# Editing a nanobody against an Auraticoccus protein phosphatase

The starting design was a 116-residue nanobody (VHH) modelled against a protein phosphatase from Auraticoccus, possibly a single domain of that enzyme. All the structures and binding outcomes here were computed, and none was measured.

Target sequence: MVLEPPVFAVADGMGDDGDGAGASAVVVDHLQRLARLPVIGPDEVVQALRSAHEDVLALQQRIGRPAASTVAGAVGLVLEGQSYWMIFNVGDSRVYRVTGVEQRRMQQVSVDHTHAQELVDAGRISRLESLVHPDRTVLTRAVGMRQGEFDPDFWLLPMVLGERLVVCSDGLVRDGAEVEAALVAKSRRPARQTADELVDAALRVGGGDDVSVVVVDVLAEPVEDQTTIPDPQLRR

Starting nanobody: EVQLVESGGGLVQAGGSLGLSCSASGLTSTDRYDGWYRQAPGKQREFVARISSRGRTYYADTVKGRFTISRDNAKNTVYLQMNSLKPEDTAVYYCSSLVIFGSGYWGQGTLVTVSS

Here is the predicted structure of the unmutated complex.
Amino acid sequence: MVLEPPVFAVADGMGDDGDGAGASAVVVDHLQRLARLPVIGPDEVVQALRSAHEDVLALQQRIGRPAASTVAGAVGLVLEGQSYWMIFNVGDSRVYRVTGVEQRRMQQVSVDHTHAQELVDAGRISRLESLVHPDRTVLTRAVGMRQGEFDPDFWLLPMVLGERLVVCSDGLVRDGAEVEAALVAKSRRPARQTADELVDAALRVGGGDDVSVVVVDVLAEPVEDQTTIPDPQLRR
Amino acid sequence: EVQLVESGGGLVQAGGSLGLSCSASGLTSTDRYDGWYRQAPGKQREFVARISSRGRTYYADTVKGRFTISRDNAKNTVYLQMNSLKPEDTAVYYCSSLVIFGSGYWGQGTLVTVSS
């Protein structure tokens, strides 16, 4: 995962015998380099993801085996004196936005790149049906897939004082844990404590031991990103 | 439902001019950062020009003074006027739109070839 302001992301690797960890490490490295640029605009975000994709393809050639990674995240940008989140996604990791003062609301910003989501988009199944659909984990895009199966999605959202982003791997919400995760994410606890509680909630549902969560709060001024550095065990 | 369609590409002599347009169907918001990128064969896609929601323009150093981006909100169309073209400008040109409170979109690209 990446916890390096202004860049916040998770990458979930896919491939046998550590090949997935190699792919996600390439993605993380490129996003860390993005975070260290003196000026970051939308084109630097686009280029970082494309460069990561090209290097995952190069990795596959070197090892002679498939390897890929999801990535989901947000980059804080300043455009013409205004602060924005540029949000991105390739795969089934997710970005959520929590807003509201008295009654907080949680909305998934990213759209999953899964076959179940394609069925939802086509009107073939409901969103509720997608939560239990057999193809809910069948990826349609990832970093390191062929062109056309990489194409990142982007969003541009003005930053709002008091909002929260939650960036997570798919382990956070599988097997019906979404209701508890939403309640924890909407809490007014600090970002770091919230990230720890989200991971604990995922582990209690009997999820895998590879859950990555980044929680970012937008505070008053000067607002840089508030970051959470999860326990190393949370990176699984 | 949202489609960005570039047009105006073709073959032009060095020193010549060419105008590109990008028609945005399915987009109703005018609060957008629209732009042009290009990709030469064997190279990475690079930024060319951007027009902000308020109409402020930005250019890559390699095209400043030669290219002009503009937008007609009534026609929902973004333009790139390219003057004093060089062989190095040969590329597939893509328009993009990044909608405030919305998504980013790409067009399919239009080929510009500048011959010497």

Numbering runs sequentially along each chain, not by an antibody scheme.

The binder's CDR3 loop lay along a target strand, making backbone hydrogen bonds to Phe154 and Leu156, while its Leu98 and Ile100 covered hydrophobic surface nearby. Binder Tyr33 in CDR1 and Ser52 in CDR2 hydrogen-bonded to Glu80 in a target loop. The framework leaned on the target helix bearing Asp43, Val46, Arg50 and Glu54.

## Trial 1: p.Ile100Val/p.Ser103Gly/p.Gly104Ile

In CDR3, Ile100 rested on target Tyr84 and Pro158, Ser103 hydrogen-bonded to target Trp155, and Gly104 paired with the backbone of target Phe154. In the prediction, these replacements rendered the binder far more potent at binding, and the variant became the current lead.

Val100 kept the same partners, Gly103 only grazed the strand, and Ile104 traded the backbone bond for packing against Phe154. Binder Tyr33 lost its bond to target Glu80. Covering Phe154 plausibly helped, but this trial did not separate the replacements' contributions.

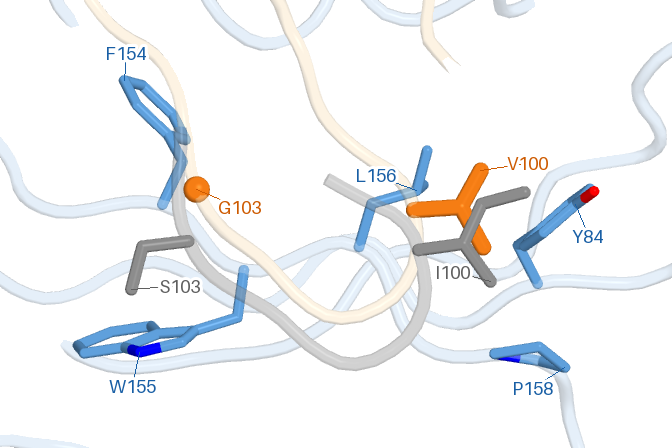
The p.Ile100Val/p.Ser103Gly replacements, old side chains gray and new ones orange, with target Tyr84, Phe154, Trp155, Leu156 and Pro158 in blue. Here and below, any dashes link polar atoms that lie close in one sampled model; the text follows the consensus of the predictions, so the two can differ.

## Trial 2: p.Gly103Pro

Binder Gly103 made only light contact with target Phe154 and Trp155. Compared with the current lead, proline here produced much looser predicted binding.

Pro103 touched them just as lightly. Binder Arg56 met target Glu80 and Ile104 gained a backbone bond to Phe154, but binder Tyr37 lost a hydrogen bond to target Asp43, and binder Leu98 left target Met86. Proline's constrained backbone may have shifted how the loop sat.

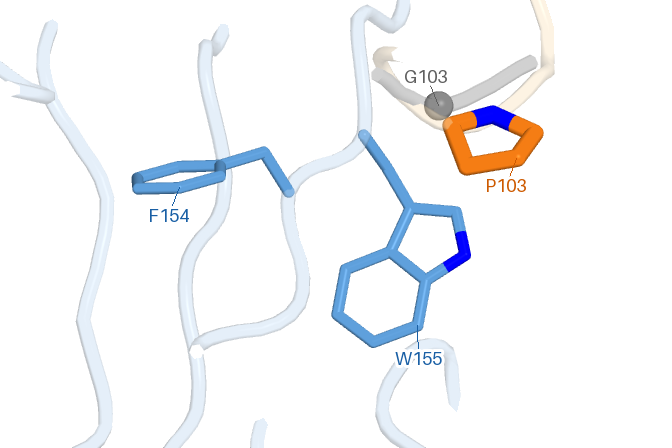
The p.Gly103Pro replacement beside target Phe154 and Trp155.

## Trial 3: p.Gly102Gln

Binder Gly102 shared a backbone hydrogen bond with target Leu156. The model suggested that glutamine left affinity far lower than before.

Gln102 lost that bond and merely brushed target Phe154, Trp155 and Leu156. The strand pairing probably depended on glycine's small size or backbone freedom.

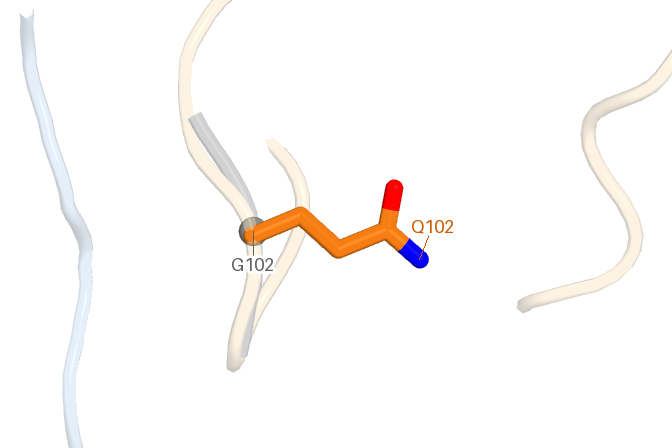
The p.Gly102Gln replacement, with no target residue near enough to draw.

## Trial 4: p.Arg54Asp/p.Val99Leu/p.Gly103Pro

Arg54 in CDR2 lay against target Glu80. In CDR3, Val99 skimmed target Leu156, and Gly103 target Phe154 and Trp155. Per the model, the combination probably lowered affinity sharply.

No reliable binding arrangement emerged, so there were no contacts to interpret. Proline had already been costly alone, and the effect of Leu99 remained unknown.

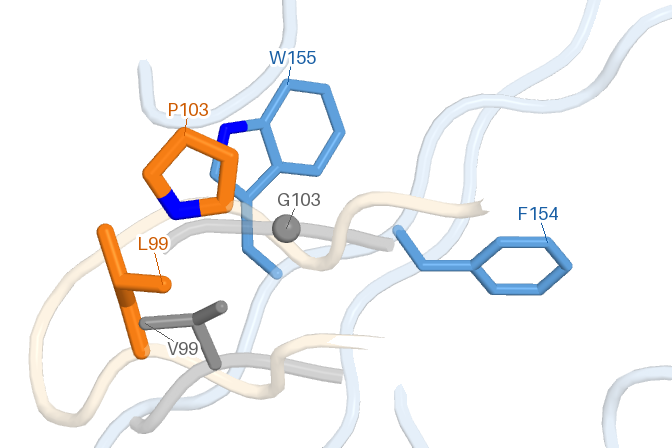
The p.Val99Leu/p.Gly103Pro replacements with target Phe154 and Trp155.

## Trial 5: p.Val100Ser

Binder Val100 sat against target Tyr84 and Pro158. With serine there, the binder likely ranked far below the current lead in predicted binding.

The model could not place this variant with confidence. A small polar side chain is presumably a poor partner for the nonpolar faces of those rings.

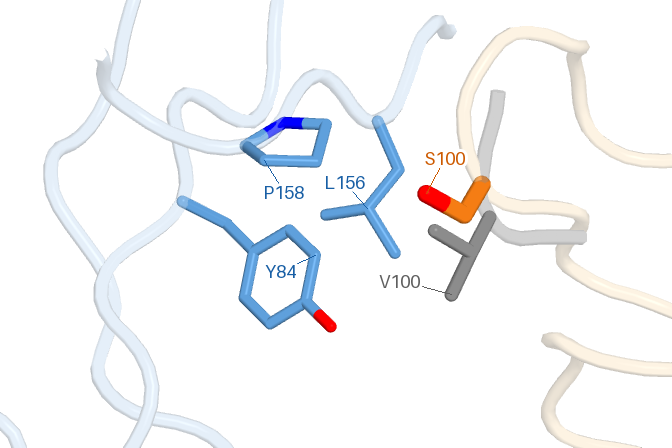
The p.Val100Ser replacement among target Tyr84, Leu156 and Pro158.

## Trial 6: p.Arg50Tyr/p.Ser52Glu/p.Leu98Trp

The binder's own Arg50, in CDR2, touched target Pro42 and formed a salt bridge with Asp43. Binder Ser52 hydrogen-bonded to target Glu80, and binder Leu98 nestled among target Pro42, Met86 and Leu156. Replacing all three seemed to diminish predicted affinity greatly.

The nanobody adopted a different pose. Tyr50 met target Trp155, and Glu52 landed near the similarly charged target Asp153. Trp98 contacted target Pro42, Val46, Met86 and Phe154 and hydrogen-bonded to Asp43. The lost salt bridge, charge repulsion and added bulk could each have contributed.

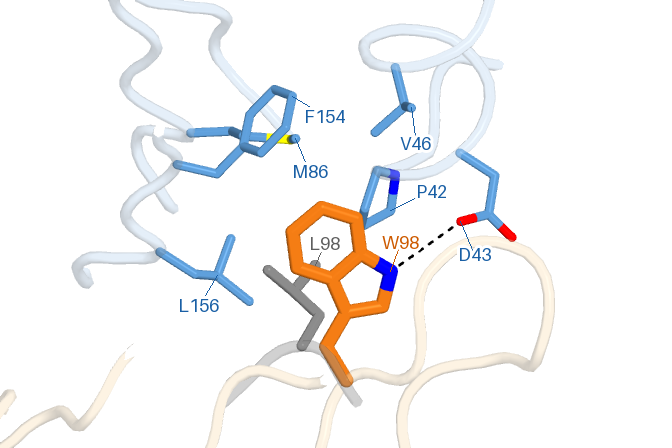
The p.Leu98Trp replacement with target Pro42, Asp43, Val46, Met86, Phe154 and Leu156.

## Trial 7: p.Arg54Asp

Binder Arg54 held a positively charged side chain against target Glu80. Aspartate alone was predicted to render the binder far less potent at binding.

Asp54 still touched Glu80 and made a backbone hydrogen bond with it, while binder Tyr33 gained a bond to that glutamate and Ser52 lost one. Repulsion between the neighbouring carboxylates likely outweighed the new bonds.

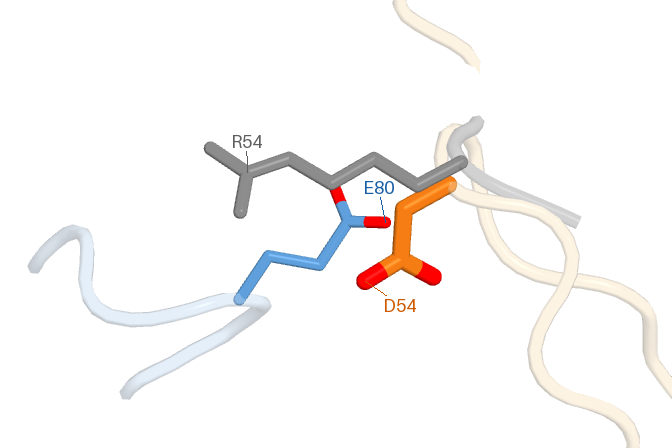
The p.Arg54Asp replacement next to target Glu80.

## Trial 8: p.Arg54Asp/p.Gly103Pro/p.Ile104Gly

On the binder, Arg54 contacted target Glu80, Gly103 grazed target Phe154 and Trp155, and Ile104 covered Phe154. Relative to the current lead, these replacements produced much looser modelled binding.

Gly104 recovered its original backbone bond and Pro103 settled against Trp155, but Asp54 again faced Glu80's negative charge, and binder Arg50 lost its packing with target Asp43. The restored bond apparently could not offset two replacements that were each costly alone.

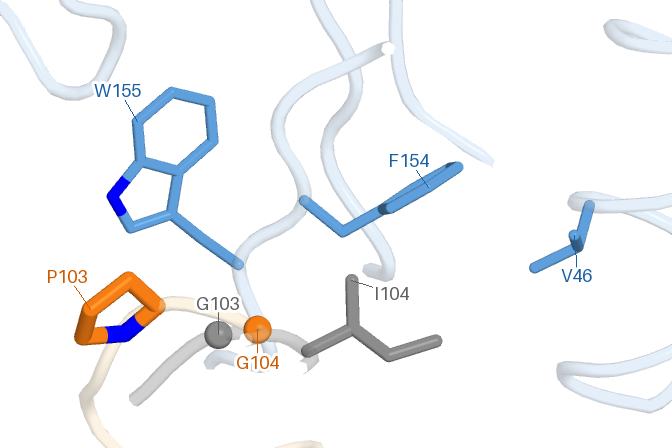
The p.Gly103Pro/p.Ile104Gly replacements with target Val46, Phe154 and Trp155.

## Trial 9: p.Tyr33Arg

Tyr33 in CDR1 lay across target Leu79 and Leu156. The model suggested that arginine left affinity much lower than before.

The variant's position on the target was uncertain. Exchanging an aromatic ring for a charged group probably spoiled the fit against these leucines, even with acidic Glu80 nearby.

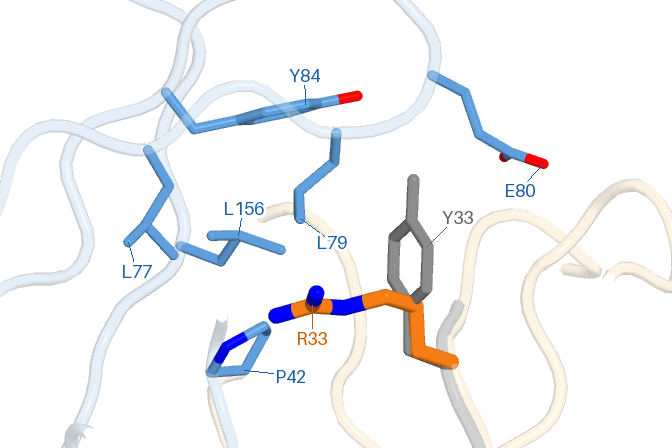
The p.Tyr33Arg variant laid onto the earlier design's pose, near target Leu79, Glu80, Tyr84 and Leu156.

## Trial 10: p.Arg56Asn/p.Leu98Met/p.Val100Leu

Arg56 in CDR2 just reached target Glu80. Binder Leu98 contacted target Pro42, Met86 and Leu156, and binder Val100 met target Tyr84 and Pro158. Per the model, this set probably lowered affinity by a wide margin.

No trustworthy pose resulted. Both CDR3 replacements stayed hydrophobic, so shape may matter as well as greasiness, though losing Arg56 could also have been responsible.

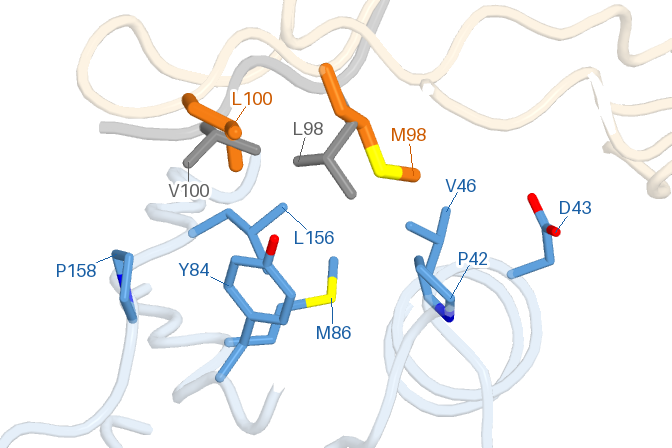
The p.Leu98Met/p.Val100Leu replacements laid onto the earlier design's pose, with target Pro42, Tyr84, Met86, Leu156 and Pro158.

## Trial 11: p.Val100Tyr

Binder Val100 offered a compact, branched side chain to target Tyr84 and Pro158. With tyrosine instead, the binder was expected to rank far below the current lead.

The model found no convincing placement. Since serine had also fared poorly, the site seemed to prefer a modestly sized nonpolar group, and tyrosine was probably too large.

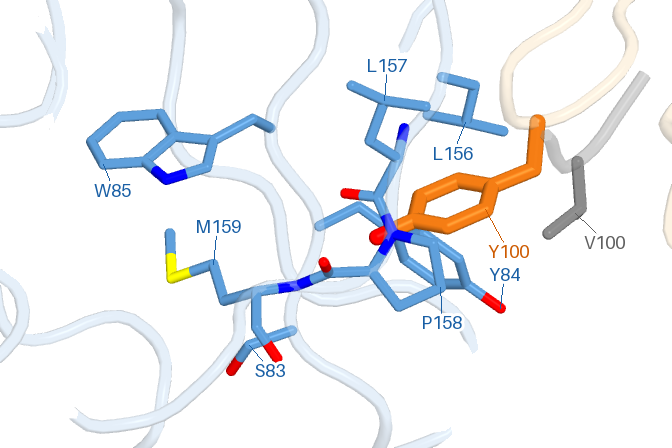
The p.Val100Tyr variant laid onto the earlier design's pose, among target residues including Tyr84, Leu156 and Pro158.

## Trial 12: p.Leu98Pro

Binder Leu98 spanned target Pro42, Met86 and Leu156. Proline seemed to diminish computed affinity severely.

The complex could not be modelled confidently. Proline has a shorter reach and no backbone NH, so it may have both uncovered this patch and distorted the base of CDR3.

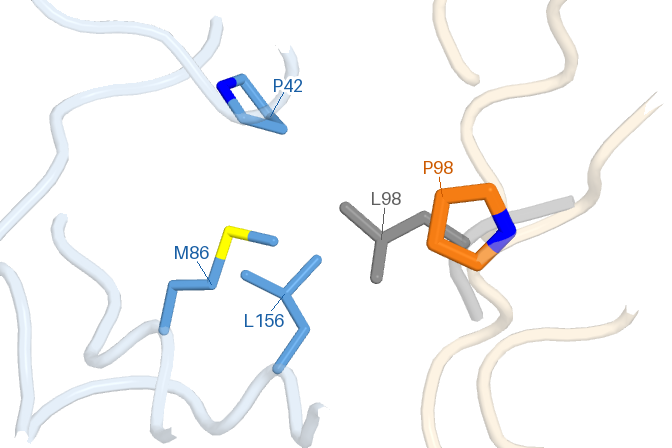
The p.Leu98Pro variant laid onto the earlier design's pose, with target Pro42, Met86 and Leu156.

## Trial 13: p.Ile104Thr

Binder Ile104 leaned on target Phe154. In the model, threonine rendered the binder much less potent at binding.

There was no dependable pose to inspect. Threonine branches like isoleucine but is smaller and polar, which suggests that hydrophobic contact with Phe154 mattered.

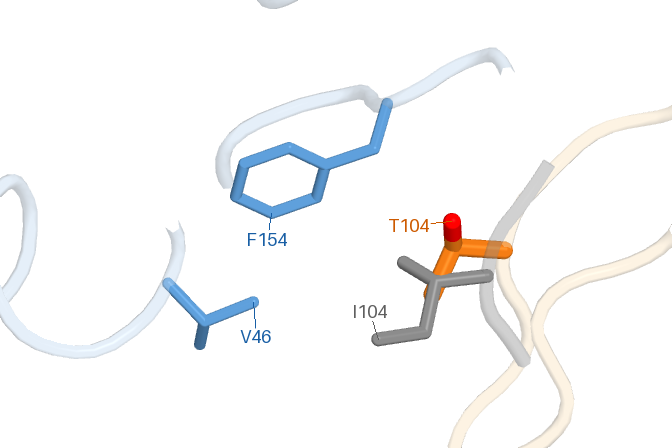
The p.Ile104Thr replacement beside target Val46 and Phe154.

## Trial 14: p.Tyr33Val/p.Phe101Leu/p.Gly102Asn

Binder Tyr33 covered target Leu79 and Leu156. In CDR3, Phe101 and Gly102 paired with the Leu156 backbone, and Phe101 also touched target Pro158. The model suggested that replacing them left affinity far lower than before.

The binding geometry was unresolved. Losing Gly102 may have been enough, given the glutamine result, but removing the aromatic rings could have added to the cost.

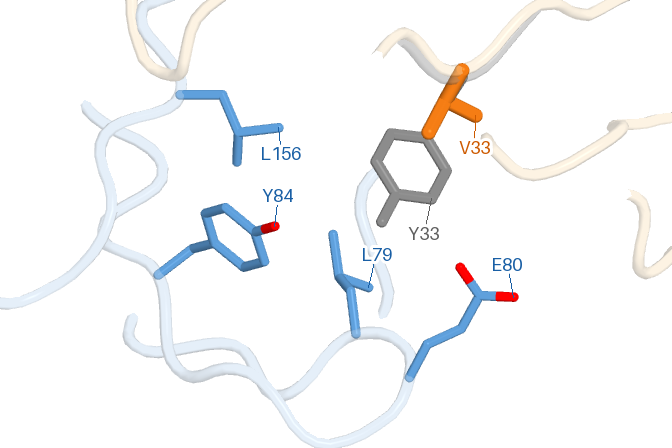
The p.Tyr33Val replacement laid onto the earlier design's pose, with target Leu79, Glu80, Tyr84 and Leu156.

## Trial 15: p.Ser53Thr

Ser53 in CDR2 hydrogen-bonded to target Glu80. Per the model, threonine probably boosted affinity, and this variant became the current lead.

Thr53 itself kept no consistent contact with the target. Other binder residues engaged Glu80 instead: Tyr33 regained its hydrogen bond, Arg54 formed a salt bridge, and Arg56 pressed against it. The extra methyl group may have helped indirectly, by adjusting the loop's shape.

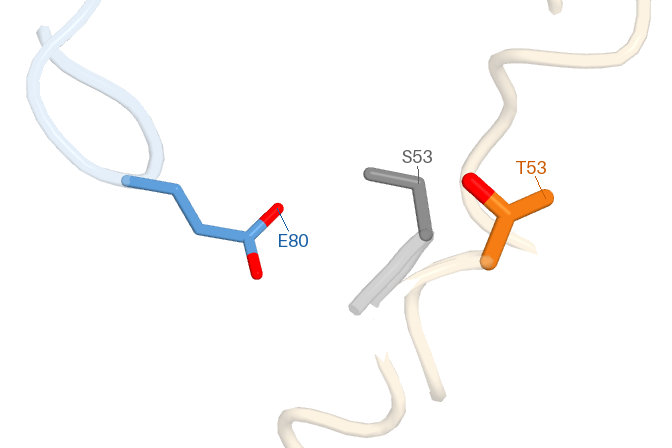
The p.Ser53Thr replacement near target Glu80.

## What this target wants from a binder

The best design overall carried p.Ser53Thr/p.Ile100Val/p.Ser103Gly/p.Gly104Ile. It was predicted to bind far better than the start, and its interface was modelled with confidence.

Final nanobody: EVQLVESGGGLVQAGGSLGLSCSASGLTSTDRYDGWYRQAPGKQREFVARISTRGRTYYADTVKGRFTISRDNAKNTVYLQMNSLKPEDTAVYYCSSLVVFGGIYWGQGTLVTVSS

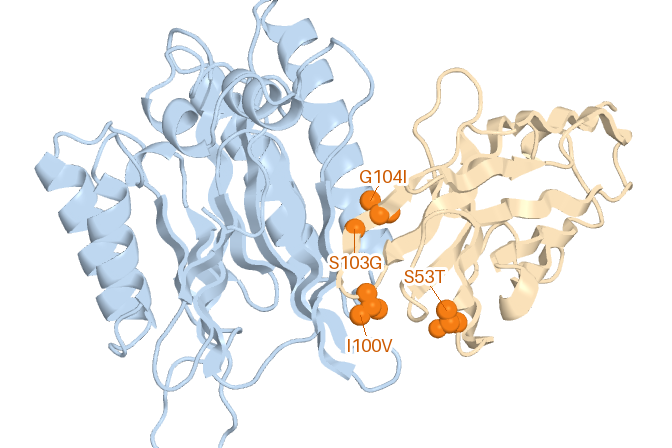
The final complex, with the target pale blue, the binder pale orange and side chains that differ from the start as orange spheres.

The predictions favored a CDR3 that paired with the target Leu156 backbone through Phe101 and Gly102, with glycine also at 103. Around that pairing they favored well-fitted hydrophobic side chains: binder Leu98 against target Pro42, Met86 and Leu156, Val100 against target Tyr84 and Pro158, Ile104 against target Phe154, and aromatic Tyr33 across target Leu79 and Leu156.

Near the target's acidic residues, they favored hydrogen-bond donors and positive charge. Binder Tyr33, Ser52, Arg54 and Arg56 surrounded Glu80, apparently helped by Thr53, while binder Tyr37 and Arg50 held Asp43.

They disfavored negative charge at binder position 54, arginine at 33, proline at 98 or 103, small polar residues at 100 or 104, a large ring at 100, and giving up glycine at 102.